# Designing a minibinder for a SpoVT-AbrB domain protein

The site on this SpoVT-AbrB domain-containing protein from Thermoprotei poses a mixed chemical problem: an exposed strand offers backbone hydrogen bonds, while hydrophobic side chains beside it sit among charges of both signs. The starting binder, 84 residues long, meets it with three helices and the loop after helix 1. All structures and binding outcomes here come from prediction rather than measurement.

Target: MSLSFVGRVDFKGRITIPLPIRDLLGIYEGATVMIYADLDERSIKIKPVQPMGVLTKISRECGERSCIGELIARLEKLEGFKDLVEIRCTRNLKGYKCYAIALISQQYIEKLKSGEGYTIEILK

Starting binder: DESGFSAAQRAVLRRIARRRARRAARVDGDPEGEEIVTNFLLRRLVAFLNSKDPDAFALLELSAERHPEDPATLRALIRERRRQ

The two are predicted to dock like this:
């Protein structure tokens, strides 16, 4: 299914993205977009950039030693990683516990699963 | 030079990564923990700066805006990579 509209470029080179397209793509006031020119097709591609990720807590219990290196290695394997907000490793009577809070792209959130000793928790 | 950056550029990137690591990390009883996080963040910065993916450039621009303490330096590096 395709969606098409007719638009008009004004004297400043501006064009209105039709509301149905903005709603479908999540492009609202203040949104950041990437604009690409394709000279072969004589067309413009506009892609929304998701400036904020979804806050996600990734945690693991470690044994008698800190497992911050293993946690970092896990973060390096995450698709959609945007930014590290917080990483903590604390020692208690049962051993070390480590967690990271990261911003992960929305499109990769459903691919995140607990497993291999890691607990994944989506934060609001 | 493994990254394609000058020594001065690498020093700036490492300083940015270390500052971000100091804000984000607390690792009890592990004196190397902060450096591990610093090196991770540095690898991420370099990967984004070396990526031709348009999404990576957008993330770098937003990152520079979120960290105003070094915006001119990071923005200069972003502009230089865009020319390549």
């Amino acid at each position: 299914m395709s969606l098409s509209f007719v638009g008009r470029v004004d004297f400043k080179g501006r064009i209105t993205i039709p509301l149905p397209i903005r709603d479908l793509l999540g492009i609202y006031e203040g949104a950041t977009v990437m604009i690409y020119a394709d000279l072969d097709e004589r067309s413009i591609k506009i892609k929304p950039v998701q400036p904020m990720g979804v806050l996600t807590k990734i945690s693991r219990e470690c044994g008698e030693r800190s497992c911050i290196g293993e946690l970092i290695a896990r973060l390096e394997k995450l698709e959609g990683f945007k930014d590290l907000v917080e990483i903590r490793c604390t020692r208690n009577l049962k051993g070390y516990k480590c967690y990271a809070i990261a911003l992960i792209s929305q499109q990769y959130i459903e691919k995140l699963k607990s497993g291999e000793g890691y607990t994944i928790e989506i934060l609001k | 030079d493994e990254s394609g950056f000058s020594a001065a550029q690498r020093a700036v990137l490492r300083r940015i990564a270390r500052r971000r690591a100091r804000r984000a990390a607390r690792v009890d009883g592990d004196p190397e923990g902060e450096e591990i996080v610093t090196n991770f963040l540095l690898r991420r910065l370099v990967a984004f700066l070396n990526s031709k993916d348009p999404d990576a450039f957008a993330l770098l621009e937003l990152s520079a805006e979120r960290h105003p303490e070094d915006p001119a330096t990071l923005r200069a590096l972003i502009r230089e990579r865009r020319r390549q």

Each trial modifies the best design so far, and its replacements carry forward only where stated.

## Trial 1: A25K

Ala25, in the binder's loop, grazes target Ile87 and Arg88. The A25K variant, modelled with the target, is seemingly a much weaker binder. No reliable pose emerges; a long, positive side chain may be unwelcome beside target Arg88.

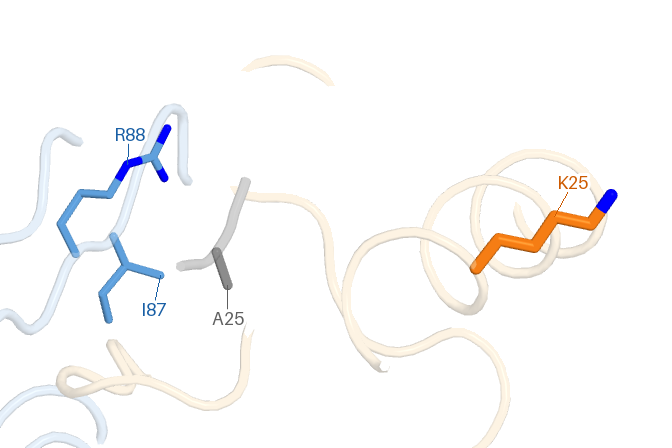
A25K near target Ile87 and Arg88, with the old side chain gray, the new one orange and target residues blue. Dashes in these pictures mark polar contacts in a single prediction; the text counts only contacts that most of the models share.

## Trial 2: A24Y+A58E

Binder Ala24, in helix 1, hydrogen-bonds through its backbone to target Ile87 and Arg88; Ala58, in helix 3, has no steady contact. With both replacements, predicted binding is on par with the best design so far. Tyr24 only skims the target strand, while Glu58 rests against target Met52, so losses and gains may cancel.

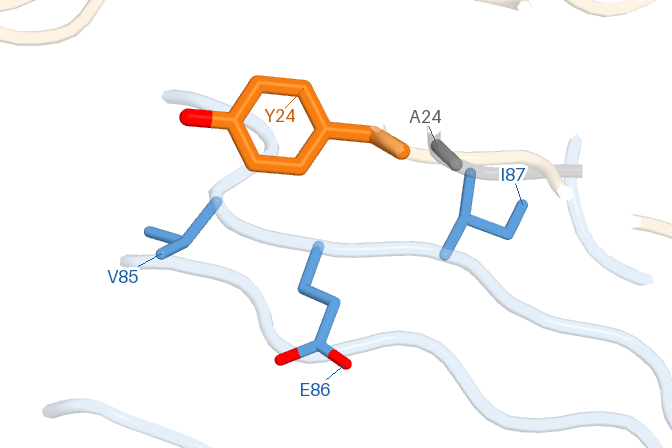
A24Y beside target Val85, Glu86 and Ile87.

## Trial 3: V27F

The binder's loop residue Val27 sits against target Ile68 and Cys89. V27F is predicted to hurt binding. The ring only brushes Ile68, the pose shifts, and binder Arg26 loses its backbone bond to target Ile87. Phenylalanine probably fits this space poorly.

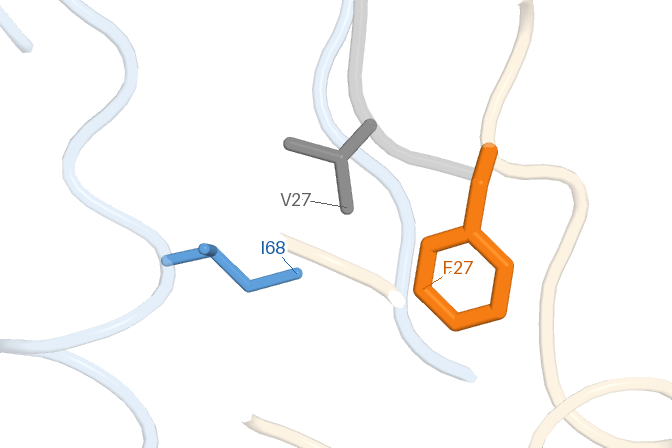
V27F beside target Ile68.

## Trial 4: D30S+R66F

Binder Asp30, in the loop, hydrogen-bonds to target Ser66, and binder Arg66, in helix 3, forms a salt bridge with target Asp83. Against this target, the pair is computed to be unfavorable. Ser30 holds no contact, and Phe66 lies instead on target Tyr36, Lys45 and Lys47. Losing either polar link could be responsible.

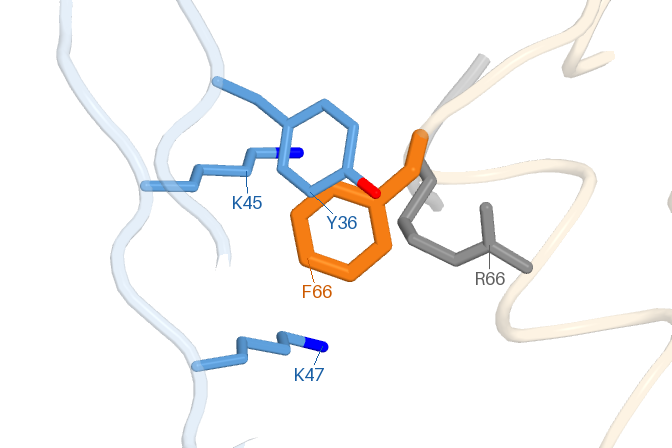
R66F with target Tyr36, Lys45 and Lys47.

## Trial 5: A24I+A25G

Binder Ala24 bonds to the target strand through its backbone, and Ala25 touches it lightly. Predicted affinity after A24I+A25G stands level with that of the best design so far. Ile24 keeps the bond to target Ile87 and adds packing on Leu84 and Val85, a gain that glycine's flexibility may offset.

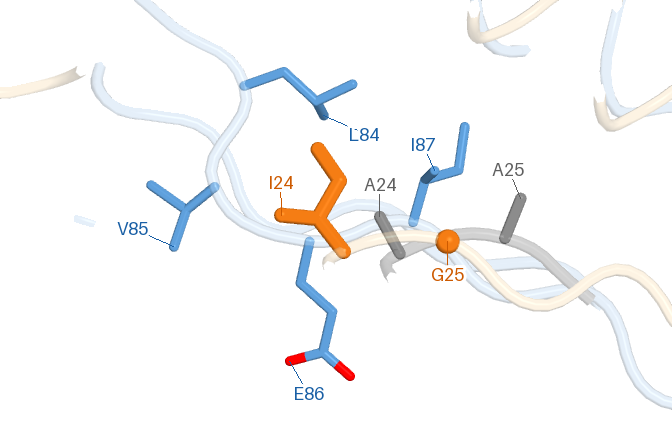
A24I+A25G along target Leu84 to Ile87.

## Trial 6: R26L+V27I+D30L+R66K

Binder Arg26 pairs backbones with target Ile87 and Cys89, while binder Val27, Asp30 and Arg66 meet target Ile68, Ser66 and Asp83 respectively. The modelled variant appears to bind far more weakly. It cannot be placed with confidence. Three loop replacements may disturb the backbone pairing, but none can be blamed alone.

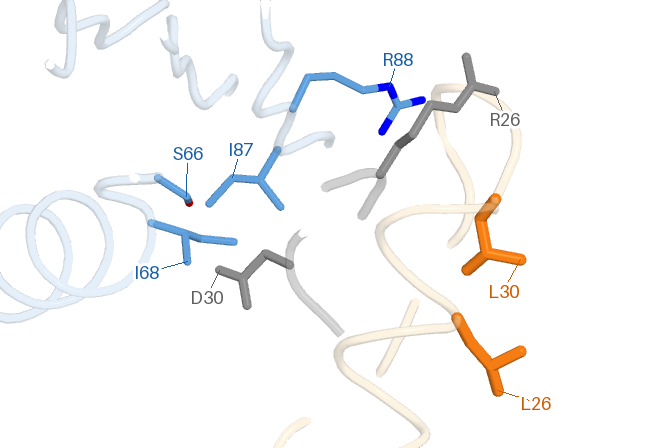
R26L+D30L with target Ser66, Ile68, Ile87 and Arg88.

## Trial 7: V37G+L41I+D55E+R66G

In binder helix 2, Val37 contacts target Ile68 and Ile87, and Leu41 contacts target Leu84. In helix 3, Asp55 has no steady partner and Arg66 pairs with target Asp83. Together these replacements give a much poorer predicted binder, with no dependable pose. The glycines remove contacting side chains and may also loosen both helices.

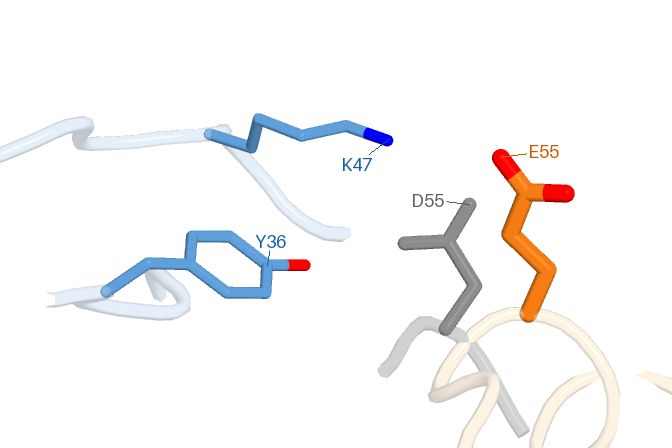
D55E near target Tyr36 and Lys47.

## Trial 8: S3G+A24I+G33M+L45F

Binder Ser3, near the N-terminus, and Leu45, in helix 2, lack steady contacts; Ala24 bonds to the target strand, and Gly33, in helix 2, grazes target Ile68. The change is predicted to be neutral for binding. Ile24 again covers target Leu84 and Val85, Met33 reaches target Arg65, Ile68 and Tyr96, and binder Asp30 and Glu32 form salt bridges with Arg65. Lost loop contacts, including binder Asp28's backbone bond to target Cys89, may balance these gains.

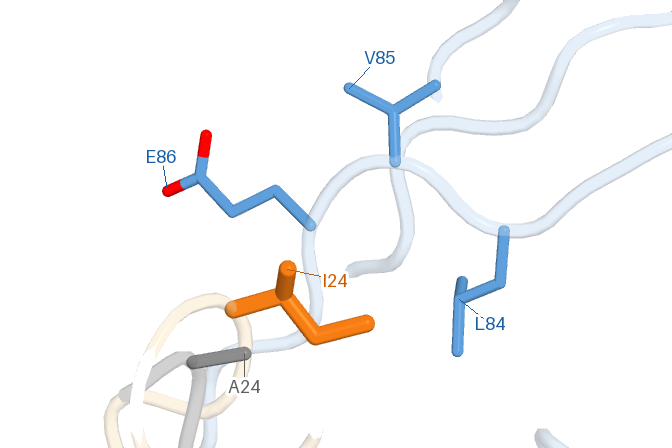
A24I beside target Leu84, Val85 and Glu86.

## Trial 9: R44K

Arg44, in binder helix 2, leans on target Phe81 and hydrogen-bonds to its backbone. R44K has essentially no computed effect. Lysine keeps the packing without the bond, suggesting that this bond contributes little.

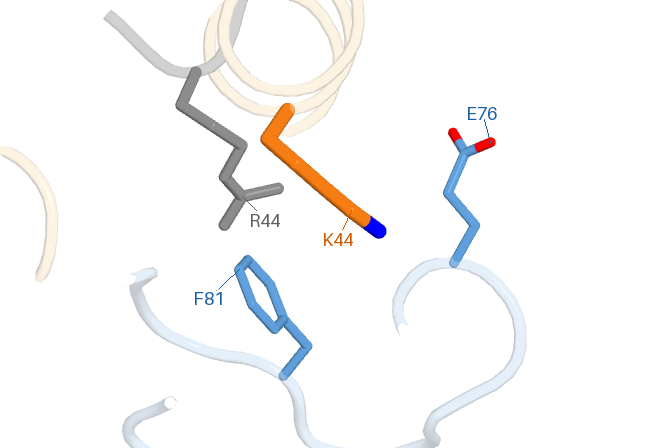
R44K with target Glu76 and Phe81.

## Trial 10: I36Q+R44H

Ile36, in binder helix 2, skims target Ile68, Gly69 and Ile72, while Arg44 contacts target Phe81. Predicted affinity after I36Q+R44H stands above that of the best design so far, and both replacements carry forward. Gln36 makes the same light contacts; His44 stays on Phe81 and hydrogen-bonds to the backbone of target Lys82. The compact ring may fit better, or glutamine may suit a partly exposed position; the trial does not separate them.

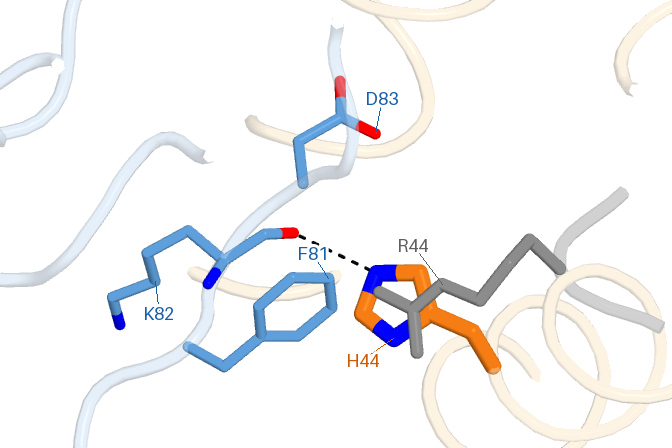
R44H with target Phe81, Lys82 and Asp83.

## Trial 11: A24G+L41K+E61D+R66H

Binder Ala24, Leu41 and Arg66 engage target Ile87, Leu84 and Asp83 respectively; Glu61, in helix 3, has no steady contact. Modelled in the complex, this variant seems a far weaker binder and finds no convincing pose. Placing lysine's charge against hydrophobic Leu84 is one plausible cause among several.

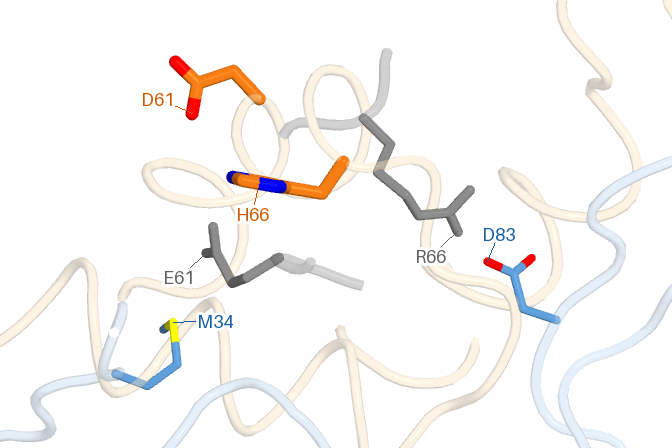
R66H+E61D with target Met34 and Asp83.

## Trial 12: D28M

The binder's loop residue Asp28 lies against target Thr90 and hydrogen-bonds with Cys89, Arg91 and Tyr96. D28M is expected to hurt binding severely. Met28 keeps none of these contacts. Since the Cys89 bond disappears without net cost in trial 8, aspartate's wider role in shaping and holding the loop probably matters more.

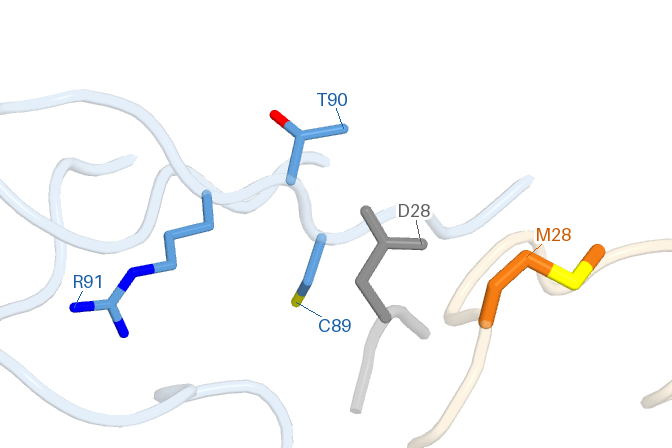
D28M beside target Cys89, Thr90 and Arg91.

## Trial 13: L41Q+R43H

On binder helix 2, Leu41 touches target Leu84 and Arg43 forms a salt bridge with target Glu76. The prediction for this pair is strongly unfavorable, with no trustworthy pose. Polar glutamine and mostly uncharged histidine likely sacrifice a hydrophobic contact and a charge pair together.

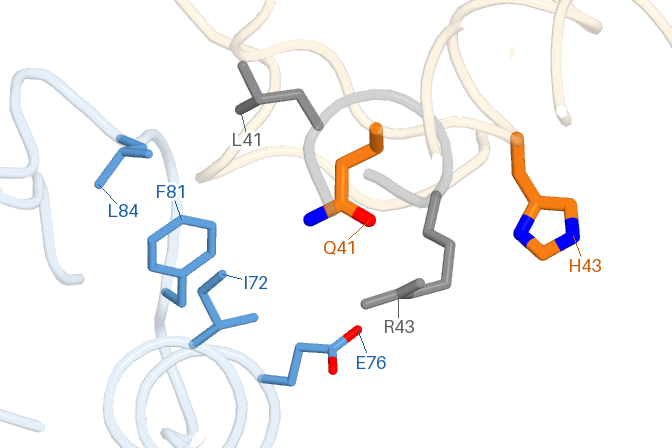
L41Q+R43H with target Ile72, Glu76, Phe81 and Leu84.

## Trial 14: V27M+D30K

In the binder's loop, Val27 meets target Ile68 and Asp30 bonds to target Ser66. Computed affinity after V27M+D30K falls far below that of the best design so far. The pose is uncertain. Methionine may crowd the loop, as phenylalanine seems to, and lysine may repel target Arg65.

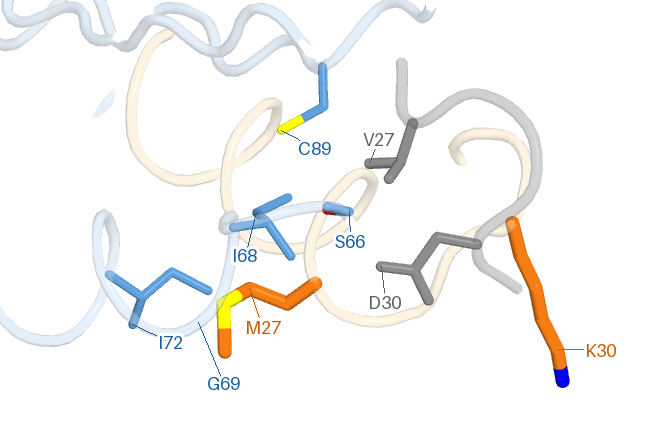
V27M+D30K with target Ser66, Ile68 and Cys89.

## Trial 15: A24I+G33M+L59I+L62R

Binder Ala24 bonds to target Ile87 and Gly33 brushes target Ile68; in binder helix 3, Leu59 rests on target Lys82 and Leu62 has no steady partner. The result is a better predicted binder than the best design so far, and all four replacements carry forward.

Ile24 and Met33 repeat their trial 8 contacts, and the salt bridges to target Arg65 return. Ile59 adds target Met52, Arg62 reaches target Gln50 and Met52, and binder Ser63 bonds to target Asp83. Because A24I and G33M bring no net gain in trial 8, helix 3 may make the difference, although the designs also differ elsewhere.

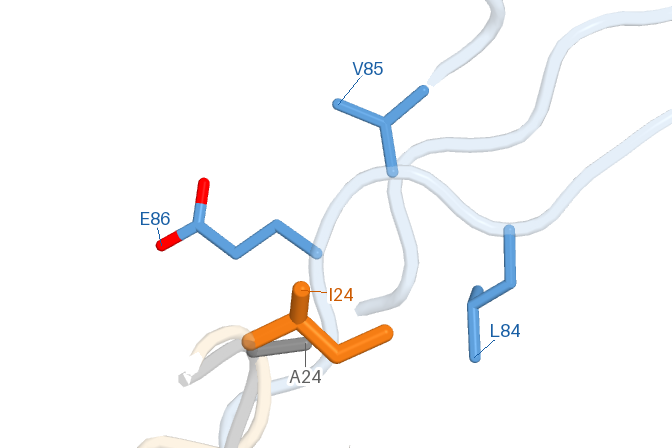
A24I with target Leu84, Val85 and Glu86.

## Trial 16: V37T+P68A

Binder Val37 packs against target Ile87, while Pro68, in a later binder loop, makes no steady contact. The modelled variant is seemingly a weaker binder. Thr37 only grazes target Ile68, Ile72 and Ile87, and binder Ser63 loses its bond to target Asp83. A hydroxyl probably suits this hydrophobic patch poorly, though losing proline may contribute.

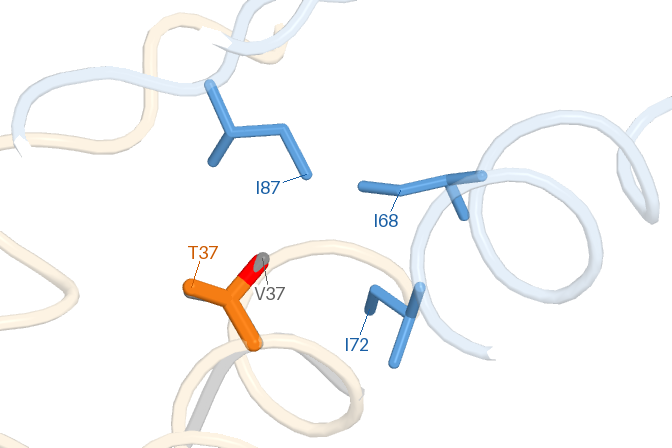
V37T with target Ile68, Ile72 and Ile87.

## Trial 17: V12E

Val12, in binder helix 1, has no steady contact with the target. With V12E, the binder is predicted to improve on the best design so far, and the replacement is kept. Glu12 has no target partner either, and the only addition is binder His44 packing on target Asp83, so contacts hardly explain the gain. Glutamate might stabilize this arginine-rich helix.

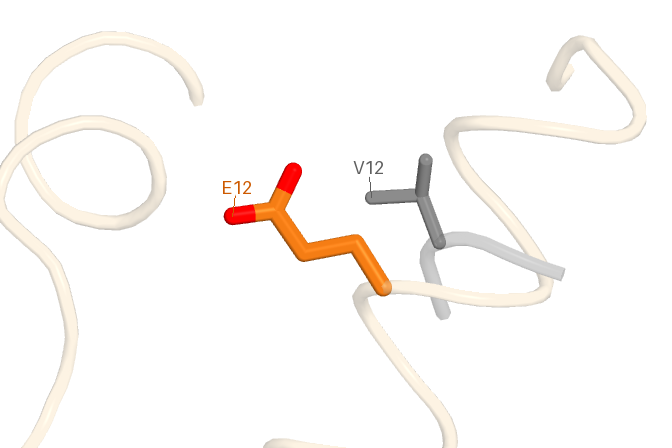
V12E, with no target residue near enough to be drawn.

## Trial 18: I24Q

Binder Ile24 covers target Leu84 and Val85 and pairs backbones with Ile87. I24Q is predicted to hurt binding. Gln24 retains the Val85 and Ile87 contacts but trades packing on Leu84 for a hydrogen bond to its backbone, which apparently does not repay the lost hydrophobic contact.

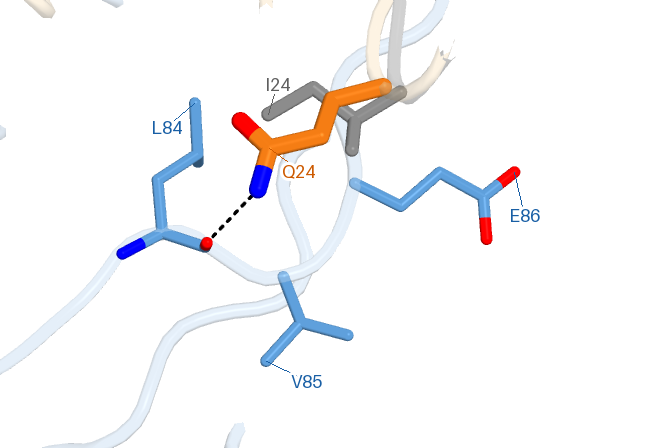
I24Q beside target Leu84, Val85 and Glu86.

## V12E+A24I+G33M+I36Q+R44H+L59I+L62R

The best design overall comes from trial 17. Its interface is confidently modelled, and its predicted binding is far better than that of the starting binder.

Final binder: DESGFSAAQRAELRRIARRRARRIARVDGDPEMEEQVTNFLLRHLVAFLNSKDPDAFAILERSAERHPEDPATLRALIRERRRQ

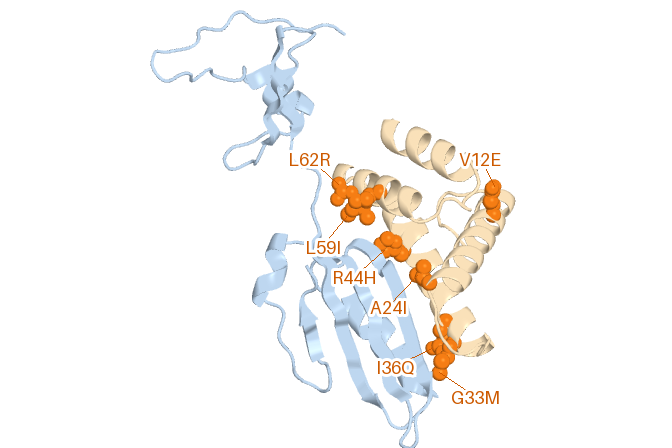
The final complex, with the target pale blue, the binder pale orange and side chains that differ from the start as orange spheres.

## What this target wants

The predictions favor a binder whose backbone at positions 24 and 26 pairs with target Ile87 and Cys89. In the accompanying loop they favor keeping Ala25, Val27, Asp28 and Asp30; every variant with a larger residue at one of these positions fares worse.

Hydrophobic packing supports that pairing: binder Ile24 and Leu41 on target Leu84, Met33 on target Ile68, and Val37 on target Ile87. Binder Phe40, never replaced, spans target Ile72, Leu75, Phe81 and Leu84. Around this core, the favored design sets acidic Asp30 and Glu32 against target Arg65, basic Arg43 against target Glu76, Ser63 and Arg66 against target Asp83, and His44 against target Phe81 and Lys82.

The predictions argue against glutamine in place of binder Ile24, polar residues at binder positions 37 and 41, glycine at helical packing positions, and giving up salt bridges. All but the first of these cautions rest on combined replacements and are less certain.